# Binding a strand edge and its neighboring helices

How can one small protein satisfy the backbone hydrogen-bonding groups of a strand, cover nonpolar side chains on nearby helices and accommodate charged residues around them? This site on a MaoC-like domain-containing protein from Gordonia poses that problem for a 66-residue minibinder. All structures and binding effects described here are computed, and none is measured.

Target sequence: MDKLYGDDLRVGTVYRFGRHEVTHDELVEFAQKWDPQDFHSDAAAADDGAYDGLIASGVHTMAINQRLSVEAMYRHWHVIAGRSVDVRFLRPVRVGDVLSGQGEIMRIDHEPDRRRAFVAVERTLTNQTGRQVLAVSTTLYVHLAPTPGDQLRSRAAP

Starting binder: SVLEEILKAFSKLSPEQLAKLNQGGARLRIDFIYPGDDDDDDFGDYNNFTPVIKITFEDDDYDDDN

Backbone model:
């Protein structure tokens, strides 16, 4: 499939994410590798029955949201670069949670002088009980499609 | 990488700030600042530059301090 340019995107388009189950091993392995401070009390992790209060690192939750976003949206776009990310941590994520999500295009401003579009996207992750665990406002740049006028320079407007 | 910069920022949070991230009620702002952003840069080197990453943690704790 060909990637989309900013010209192809539409405000109000909703991209449904796939589902992600947070397993015990995934949660512990991520934290041990990337954020071990969150799991100080998890020294009792040798006792597998002690995971009732175990929660995922906030970074892990962000990584899940990002992977789902890439799969549903960003790998299908001619993305230039991210500009800002505003993350709201709304609820803990626990072992056994099943996360799903969506992204909605809220704003597109064309900047033809820079051959790019400014795009604002609102993303959410929701757990199996219908409660939001993460809300993320993102701004990024996406390439504009080349036009025939770019090569020939349309008649200059005075 | 961007992941490494985010992890570094998390490592600077106090235990109270980290608890808010884990329990809910925290907000984290990440801005990507790219050097050499000219008006005329027709292709930009965004893919070739590591951005400066600015991270702001918003804590709504209103407890008094001296």
């Amino acid at each position: 499939m060909d990637k989309l340019y900013g010209d192809d995107l539409r405000v109000g388009t909703v991209y449904r994410f796939g589902r992600h189950e947070v397993t015990h091993d995934e949660l512990v392995e991520f934290a041990q590798k990337w954020d071990p401070q969150d799991f100080h009390s998890d020294a009792a992790a040798a006792d597998d029955g002690a995971y009732d209060g175990l929660i995922a690192s906030g970074v892990h939750t962000m990584a899940i949201n990002q992977r789902l976003s890439v799969e549903a949206m960003y790998r299908h776009w001619h993305v230039i670069a991210g500009r800002s990310v505003d993350v709201r941590f709304l609820r803990p994520v626990r072992v056994g949670d099943v996360l799903s999500g969506q992204g909605e295009i809220m704003r597109i401003d064309h900047e033809p002088d820079r051959r790019r579009a400014f795009v604002a996207v609102e993303r959410t992750l929701t757990n199996q009980t219908g409660r939001q665990v993460l809300a993320v406002s993102t701004t990024l740049y996406v390439h504009l499609a080349p036009t025939p006028g770019d090569q020939l320079r349309s008649r200059a407007a005075p | 990488s961007v992941l490494e910069e985010i992890l570094k920022a998390f490592s600077k949070l106090s235990p109270e700030q980290l608890a808010k991230l884990n329990q809910g009620g925290a907000r984290l702002r990440i801005d990507f600042i790219y050097p050499g952003d000219d008006d005329d840069d027709d292709f930009g080197d965004y893919n070739n530059f590591t951005p400066v990453i600015k991270i702001t943690f918003e804590d709504d704790d209103y407890d008094d301090d001296n």

Every mutation is in the binder, and each mutant is made from, and compared with, the best design so far.

## The second helix and the paired strand

What does Gln23Leu do in the second helix, where glutamine only grazes target Leu90, Arg91 and Pro92? Predicted binding is essentially unchanged, so the starting design stays. Leucine rests against target Ile55, apparently to little benefit.

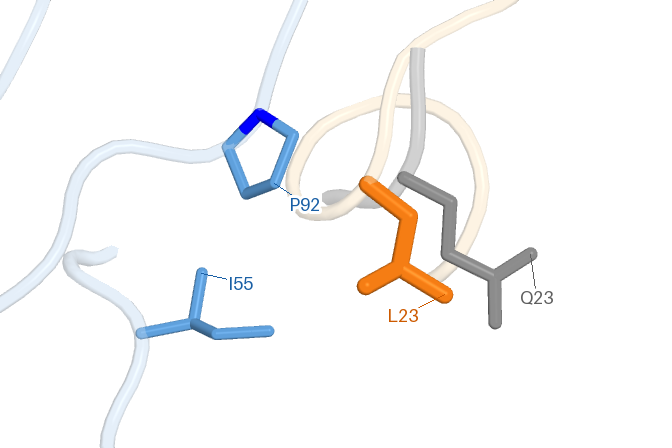
Gln23Leu near target Ile55 and Pro92, with the old side chain gray, the new one orange and target residues blue. In every panel, a dashed line is a polar contact in that particular model; a bond that most other predictions lack is treated as absent in the text.

In the binder's first strand, Leu28 pairs its backbone with target Val87 and packs against target Phe89. How does Leu28Tyr fare? It is predicted to diminish binding and is dropped. Tyrosine keeps these contacts, but binder Arg29 loses its packing against target Asp86. The larger, more polar side chain may fit the space less well.

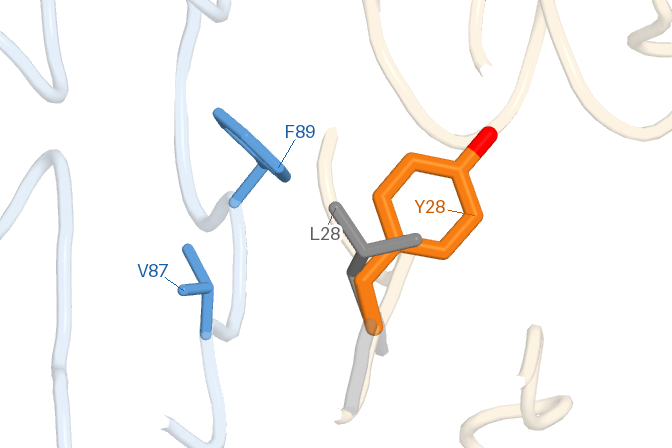
Leu28Tyr beside target Val87 and Phe89.

What if Leu28Trp, Arg29Ser, Phe32Asn and Tyr34Asn come together? Beyond Leu28's contacts, Arg29 touches target Asp86. Phe32 covers target Gly82, Arg83 and Val85 and pairs with Arg83's backbone, while Tyr34 touches target Ala81 and hydrogen-bonds to Gly82's backbone.

The mutant is predicted to bind far more weakly and is discarded. It cannot be placed reliably on the target, so its contacts are unknown. Lost aromatic packing is a plausible cause, but no single mutation can be blamed.

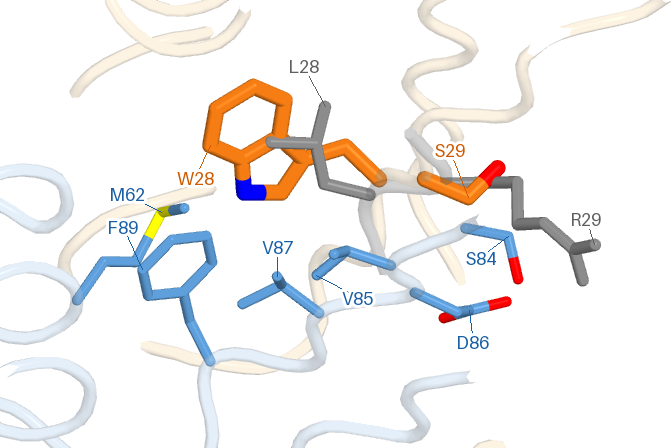
Leu28Trp and Arg29Ser with target Met62, Ser84 through Val87, and Phe89.

## The acidic loop and the strand's surroundings

Binder Leu21 lies against target Phe89. In the binder's acidic loop, Asp37 forms a salt bridge with target Arg114, and Gly44 has no lasting partner. What follows from Leu21Ile, Asp37Glu and Gly44Phe?

Together they are predicted to boost binding, and all are carried forward. Ile21 still meets Phe89, Glu37 hydrogen-bonds through its backbone to Arg114, and Phe44 makes no steady contact. Binder Asn22 gains a hydrogen bond to the backbone of target Gly58. The second helix may sit better, though the credit cannot be divided.

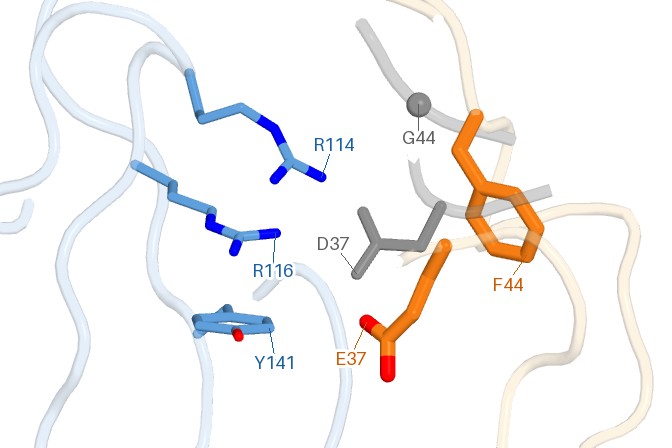
Asp37Glu and Gly44Phe with target Arg114, Arg116 and Tyr141.

What is the effect of Ala26Val, at a strand position whose backbone hydrogen-bonds to that of target Phe89? The mutant is predicted to bind more weakly, so alanine stays. The backbone bond survives, binder Leu28 reaches target Met62, and binder Asp38 pairs with target Arg114. These contacts do not explain the decline.

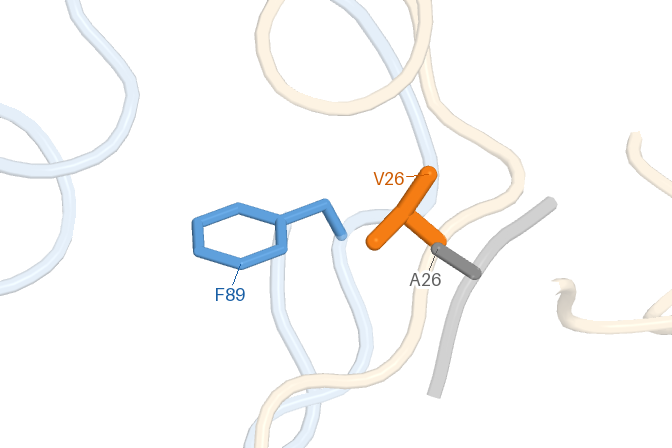
Ala26Val beside target Phe89.

Leu18, in the second helix, has no consistent contact with the target. What does Leu18Arg change? It is predicted to boost binding and joins the best design so far.

Arg18 forms a salt bridge with target Asp38. Separately, the binder's own Asp38 pairs with target Arg114 and Ile21 meets target Gly58, while binder Tyr46 loses its packing against target Tyr141. The gain probably comes from placing a positive charge beside an acidic part of the target.

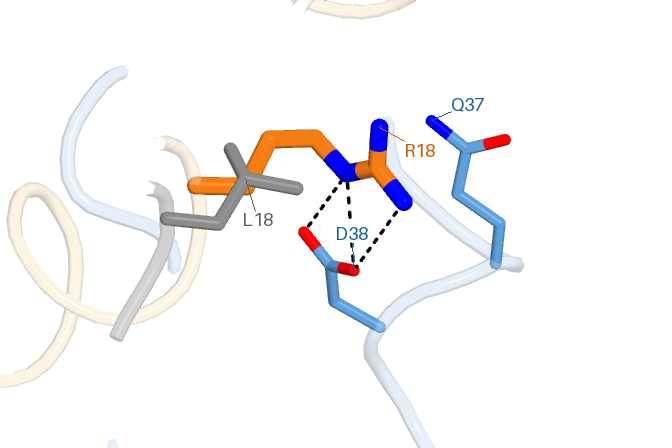
Leu18Arg near target Gln37 and Asp38.

Does Lys54Ala matter in the second strand, where lysine has no regular target partner? Predicted binding holds level, and lysine stays. Alanine finds no partner either, as expected for a position away from the interface.

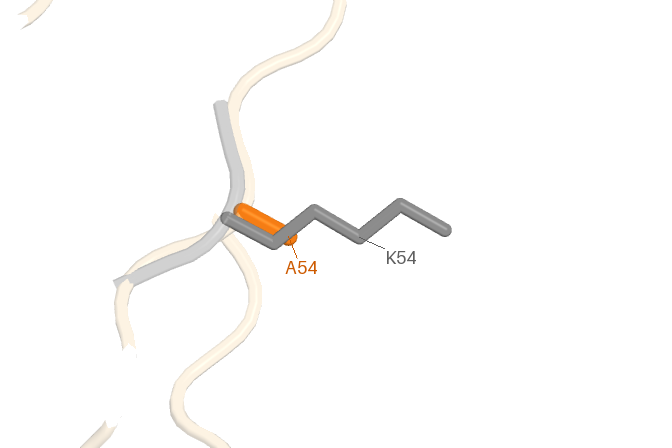
Lys54Ala, with no target residue close enough to draw.

What about Asp42Gly, which removes a loop charge that has no stable target contact? The mutant is predicted to bind about as tightly and is not kept. Glycine also stays unengaged, suggesting that this charge contributes little at this stage.

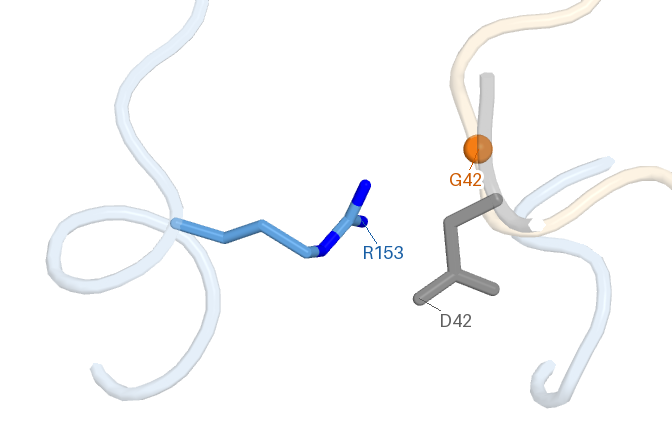
Asp42Gly near target Arg153.

## The helices and the adjoining strand

Ile21 packs against target Gly58 and Phe89, Asn22 touches target Ser57 and hydrogen-bonds to Gly58's backbone, and Gln23 brushes target Ile55 and Leu90 through Pro92. How do Ile21Leu, Asn22Tyr and Gln23Gly fare together?

They are predicted to diminish binding and are set aside. Leu21 retains only Phe89. Tyr22 spreads over target Ile55, Ala56 and Ser57 without the hydrogen bond, and Gly23 makes only glancing contact. Elsewhere some packing is gained, but binder Phe32 loses target Val85. Tyrosine's bulk or glycine's tendency to loosen helices could be responsible.

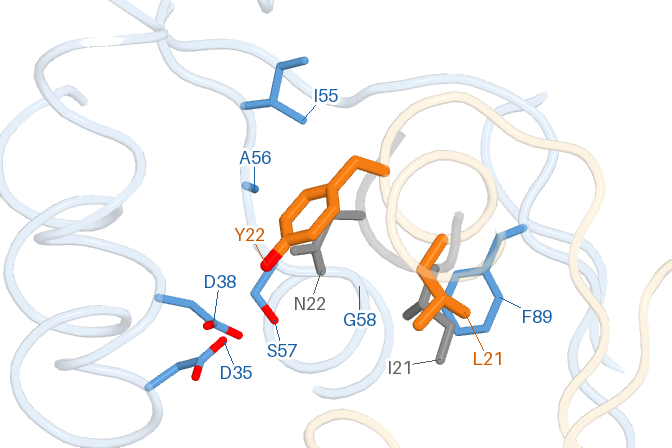
Asn22Tyr and Ile21Leu among target residues including Ile55 through Gly58 and Phe89.

Does Val2Met make a difference at the start of the first helix, where valine has no steady target contact? Predicted binding hardly moves, and valine stays. Met2 is likewise unengaged. Binder Gln23 and Tyr46 gain packing against target Ile55 and Tyr141, respectively, with no evident benefit.

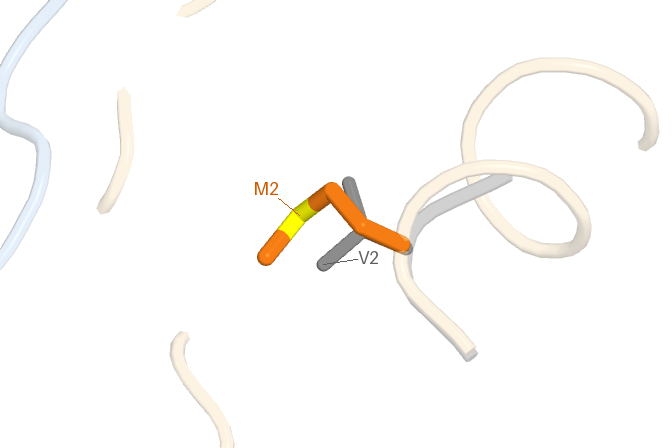
Val2Met, with no target residue near enough to show.

What happens when Asn22Tyr accompanies the reversions Arg18Leu, Ile21Leu and Glu37Asp? Beforehand, Arg18 pairs with target Asp38, Glu37 now pairs with target Arg83, and Ile21 and Asn22 between them cover target Ser57, Gly58 and Phe89.

This mutant is predicted to bind far more weakly and is rejected. Leu18 merely skims target Gln37, and Leu21 touches Phe89. Tyr22 packs against Gly58 and Phe89 and hydrogen-bonds to Gly58's backbone, while Asp37 forms salt bridges with target Arg114 and Arg116. The binder shifts, and its Gly25 and Ala26 lose their backbone bonds to Phe89. The new contacts probably cannot repay the lost strand pairing and Arg18 salt bridge.

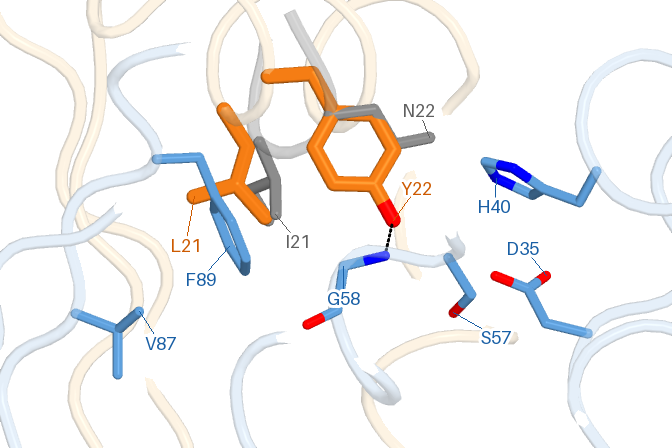
Asn22Tyr and Ile21Leu near target Ser57, Gly58 and Phe89, with the old binder laid onto the new pose.

How do Arg18Gln, Gln23Leu, Gly25Val and Phe32Trp combine? Arg18 holds its salt bridge, Gln23 grazes the target, Gly25 pairs with target Phe89's backbone, and Phe32 covers target Gly82, Arg83 and Val85.

The combination is predicted to diminish binding greatly and is dropped. Gln18 only brushes target Asp35, Leu23 meets target Ile55, and Val25 loses the backbone bond. Trp32 keeps the old contacts and reaches target Ser84, while binder Asp60 loses a salt bridge with target Arg88. Lost charge pairing and a frayed strand are again plausible causes, though neither is isolated.

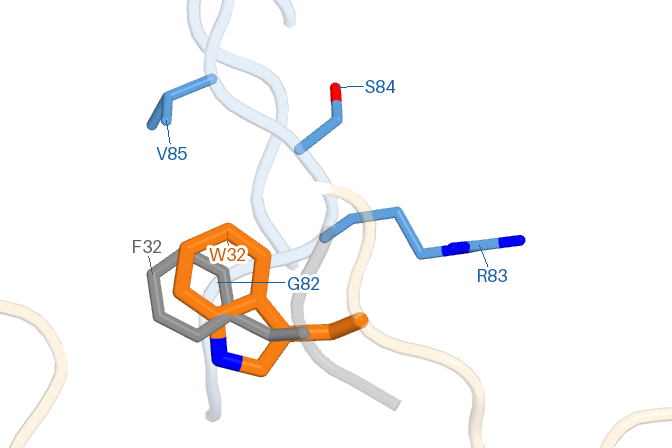
Phe32Trp against target Gly82, Arg83, Ser84 and Val85.

## The helical face around target Trp34 and Gln66

Ser11, in the first helix, makes no lasting target contact. What does Ser11Arg bring? Binding is predicted to stay about the same, so serine remains. Arg11 hydrogen-bonds to the backbone of target Trp34, a bond that may do little more than replace one to water.

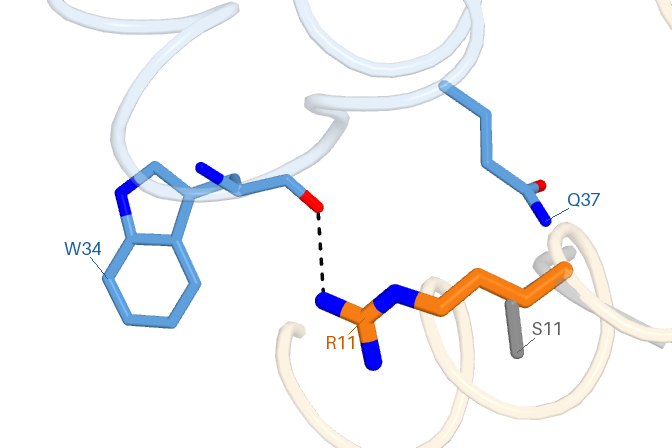
Ser11Arg near target Trp34 and Gln37.

How does Glu4Tyr fare, given that glutamate rests against target Trp34? The mutant is predicted to bind comparably and is not adopted. Tyr4 has no steady contact, which suggests that the original one matters little.

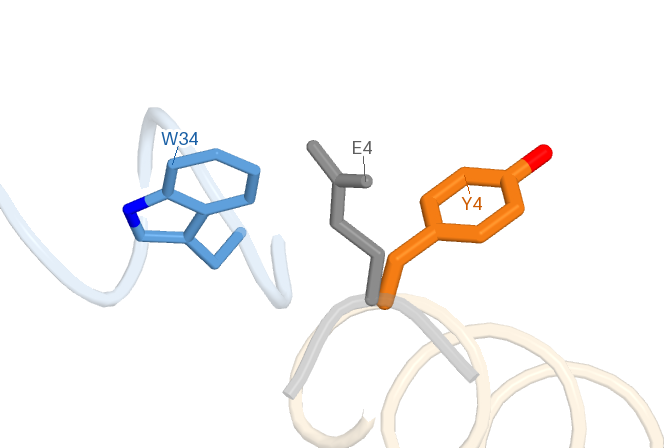
Glu4Tyr with target Trp34.

What if Ser11Gly removes the unengaged serine side chain altogether? Predicted binding is much the same, and serine again stays. Gly11 only skims target Gln37. With arginine and glycine both tolerated, this position appears permissive.

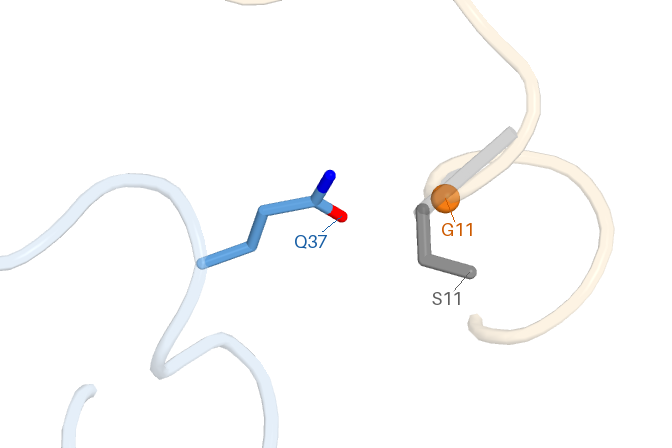
Ser11Gly near target Gln37.

Binder Val2, Glu5 and Ile6 lack steady target partners, while Asn22 touches target Ser57 and hydrogen-bonds to Gly58. What comes of Val2Met, Glu5Leu, Ile6Tyr and Asn22Ala?

The mutant is predicted to bind more tightly and is kept. Met2 and Tyr6 pack against target Gln66, and Tyr6 also hydrogen-bonds to it and touches target Met62. Leu5 stays unengaged, and Ala22 meets target Ile55. Binder Arg18 switches from target Asp38 to Asp35, and binder Leu28 loses its packing against target Phe89. Tyrosine's ring and hydroxyl plausibly suit the mixed nonpolar and polar patch, but only Val2Met has been tried alone, with no clear effect.

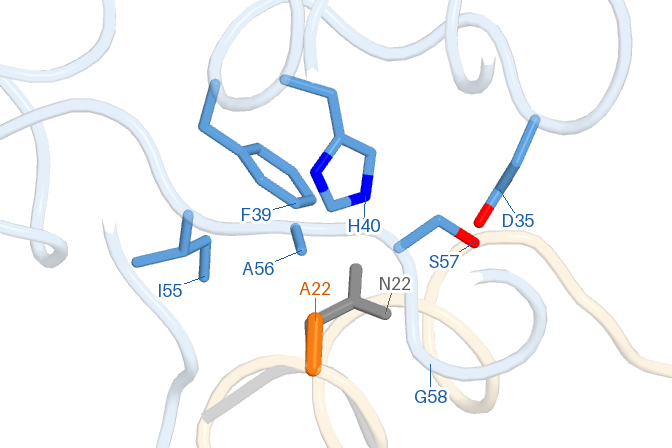
Asn22Ala among target residues including Phe39 and Ile55 through Gly58.

## The whole interface

This last mutant is the best overall and is predicted to bind far more tightly than the start, with a confidently modelled interface. It carries Val2Met, Glu5Leu, Ile6Tyr, Leu18Arg, Leu21Ile, Asn22Ala, Asp37Glu and Gly44Phe.

Final binder: SMLELYLKAFSKLSPEQRAKIAQGGARLRIDFIYPGEDDDDDFFDYNNFTPVIKITFEDDDYDDDN

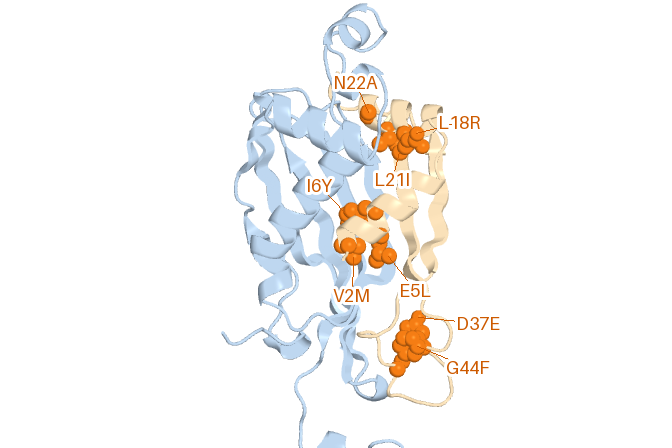
The final complex, with the target pale blue, the binder pale orange and side chains that differ from the start as orange spheres.

The predictions favor a binder strand whose backbone, at positions 25, 26, 28, 30 and 32, pairs with target Phe89, Val87, Val85 and Arg83. Alanine is preferred to valine at 26, and leucine to tyrosine at 28. Binder aromatics Phe32, Tyr34 and Tyr46 cover the target strand from Ile80 to Val85, though none is tested alone.

On the helices, the favored design sets nonpolar Leu7, Phe10 and Ile21 against target Trp34, Val59 and Phe89, a small residue at 22 beside target Ile55, and Tyr6 against target Met62 and Gln66. Charges are matched locally. Binder Arg18, the only gain traced to a single mutation, faces target Asp35 or Asp38, while Arg27 and Arg29 face target Asp86. The acidic loop meets target Arg83, Arg114, Arg116 and Arg155.

The predictions disfavor combinations that put tyrosine at 22, remove Arg18, strip aromatics from 32 and 34, or break the backbone pairing with target Phe89. The single mutations tried at 2, 4, 11, 23, 42 and 54 offer little predicted gain, even when they add a contact.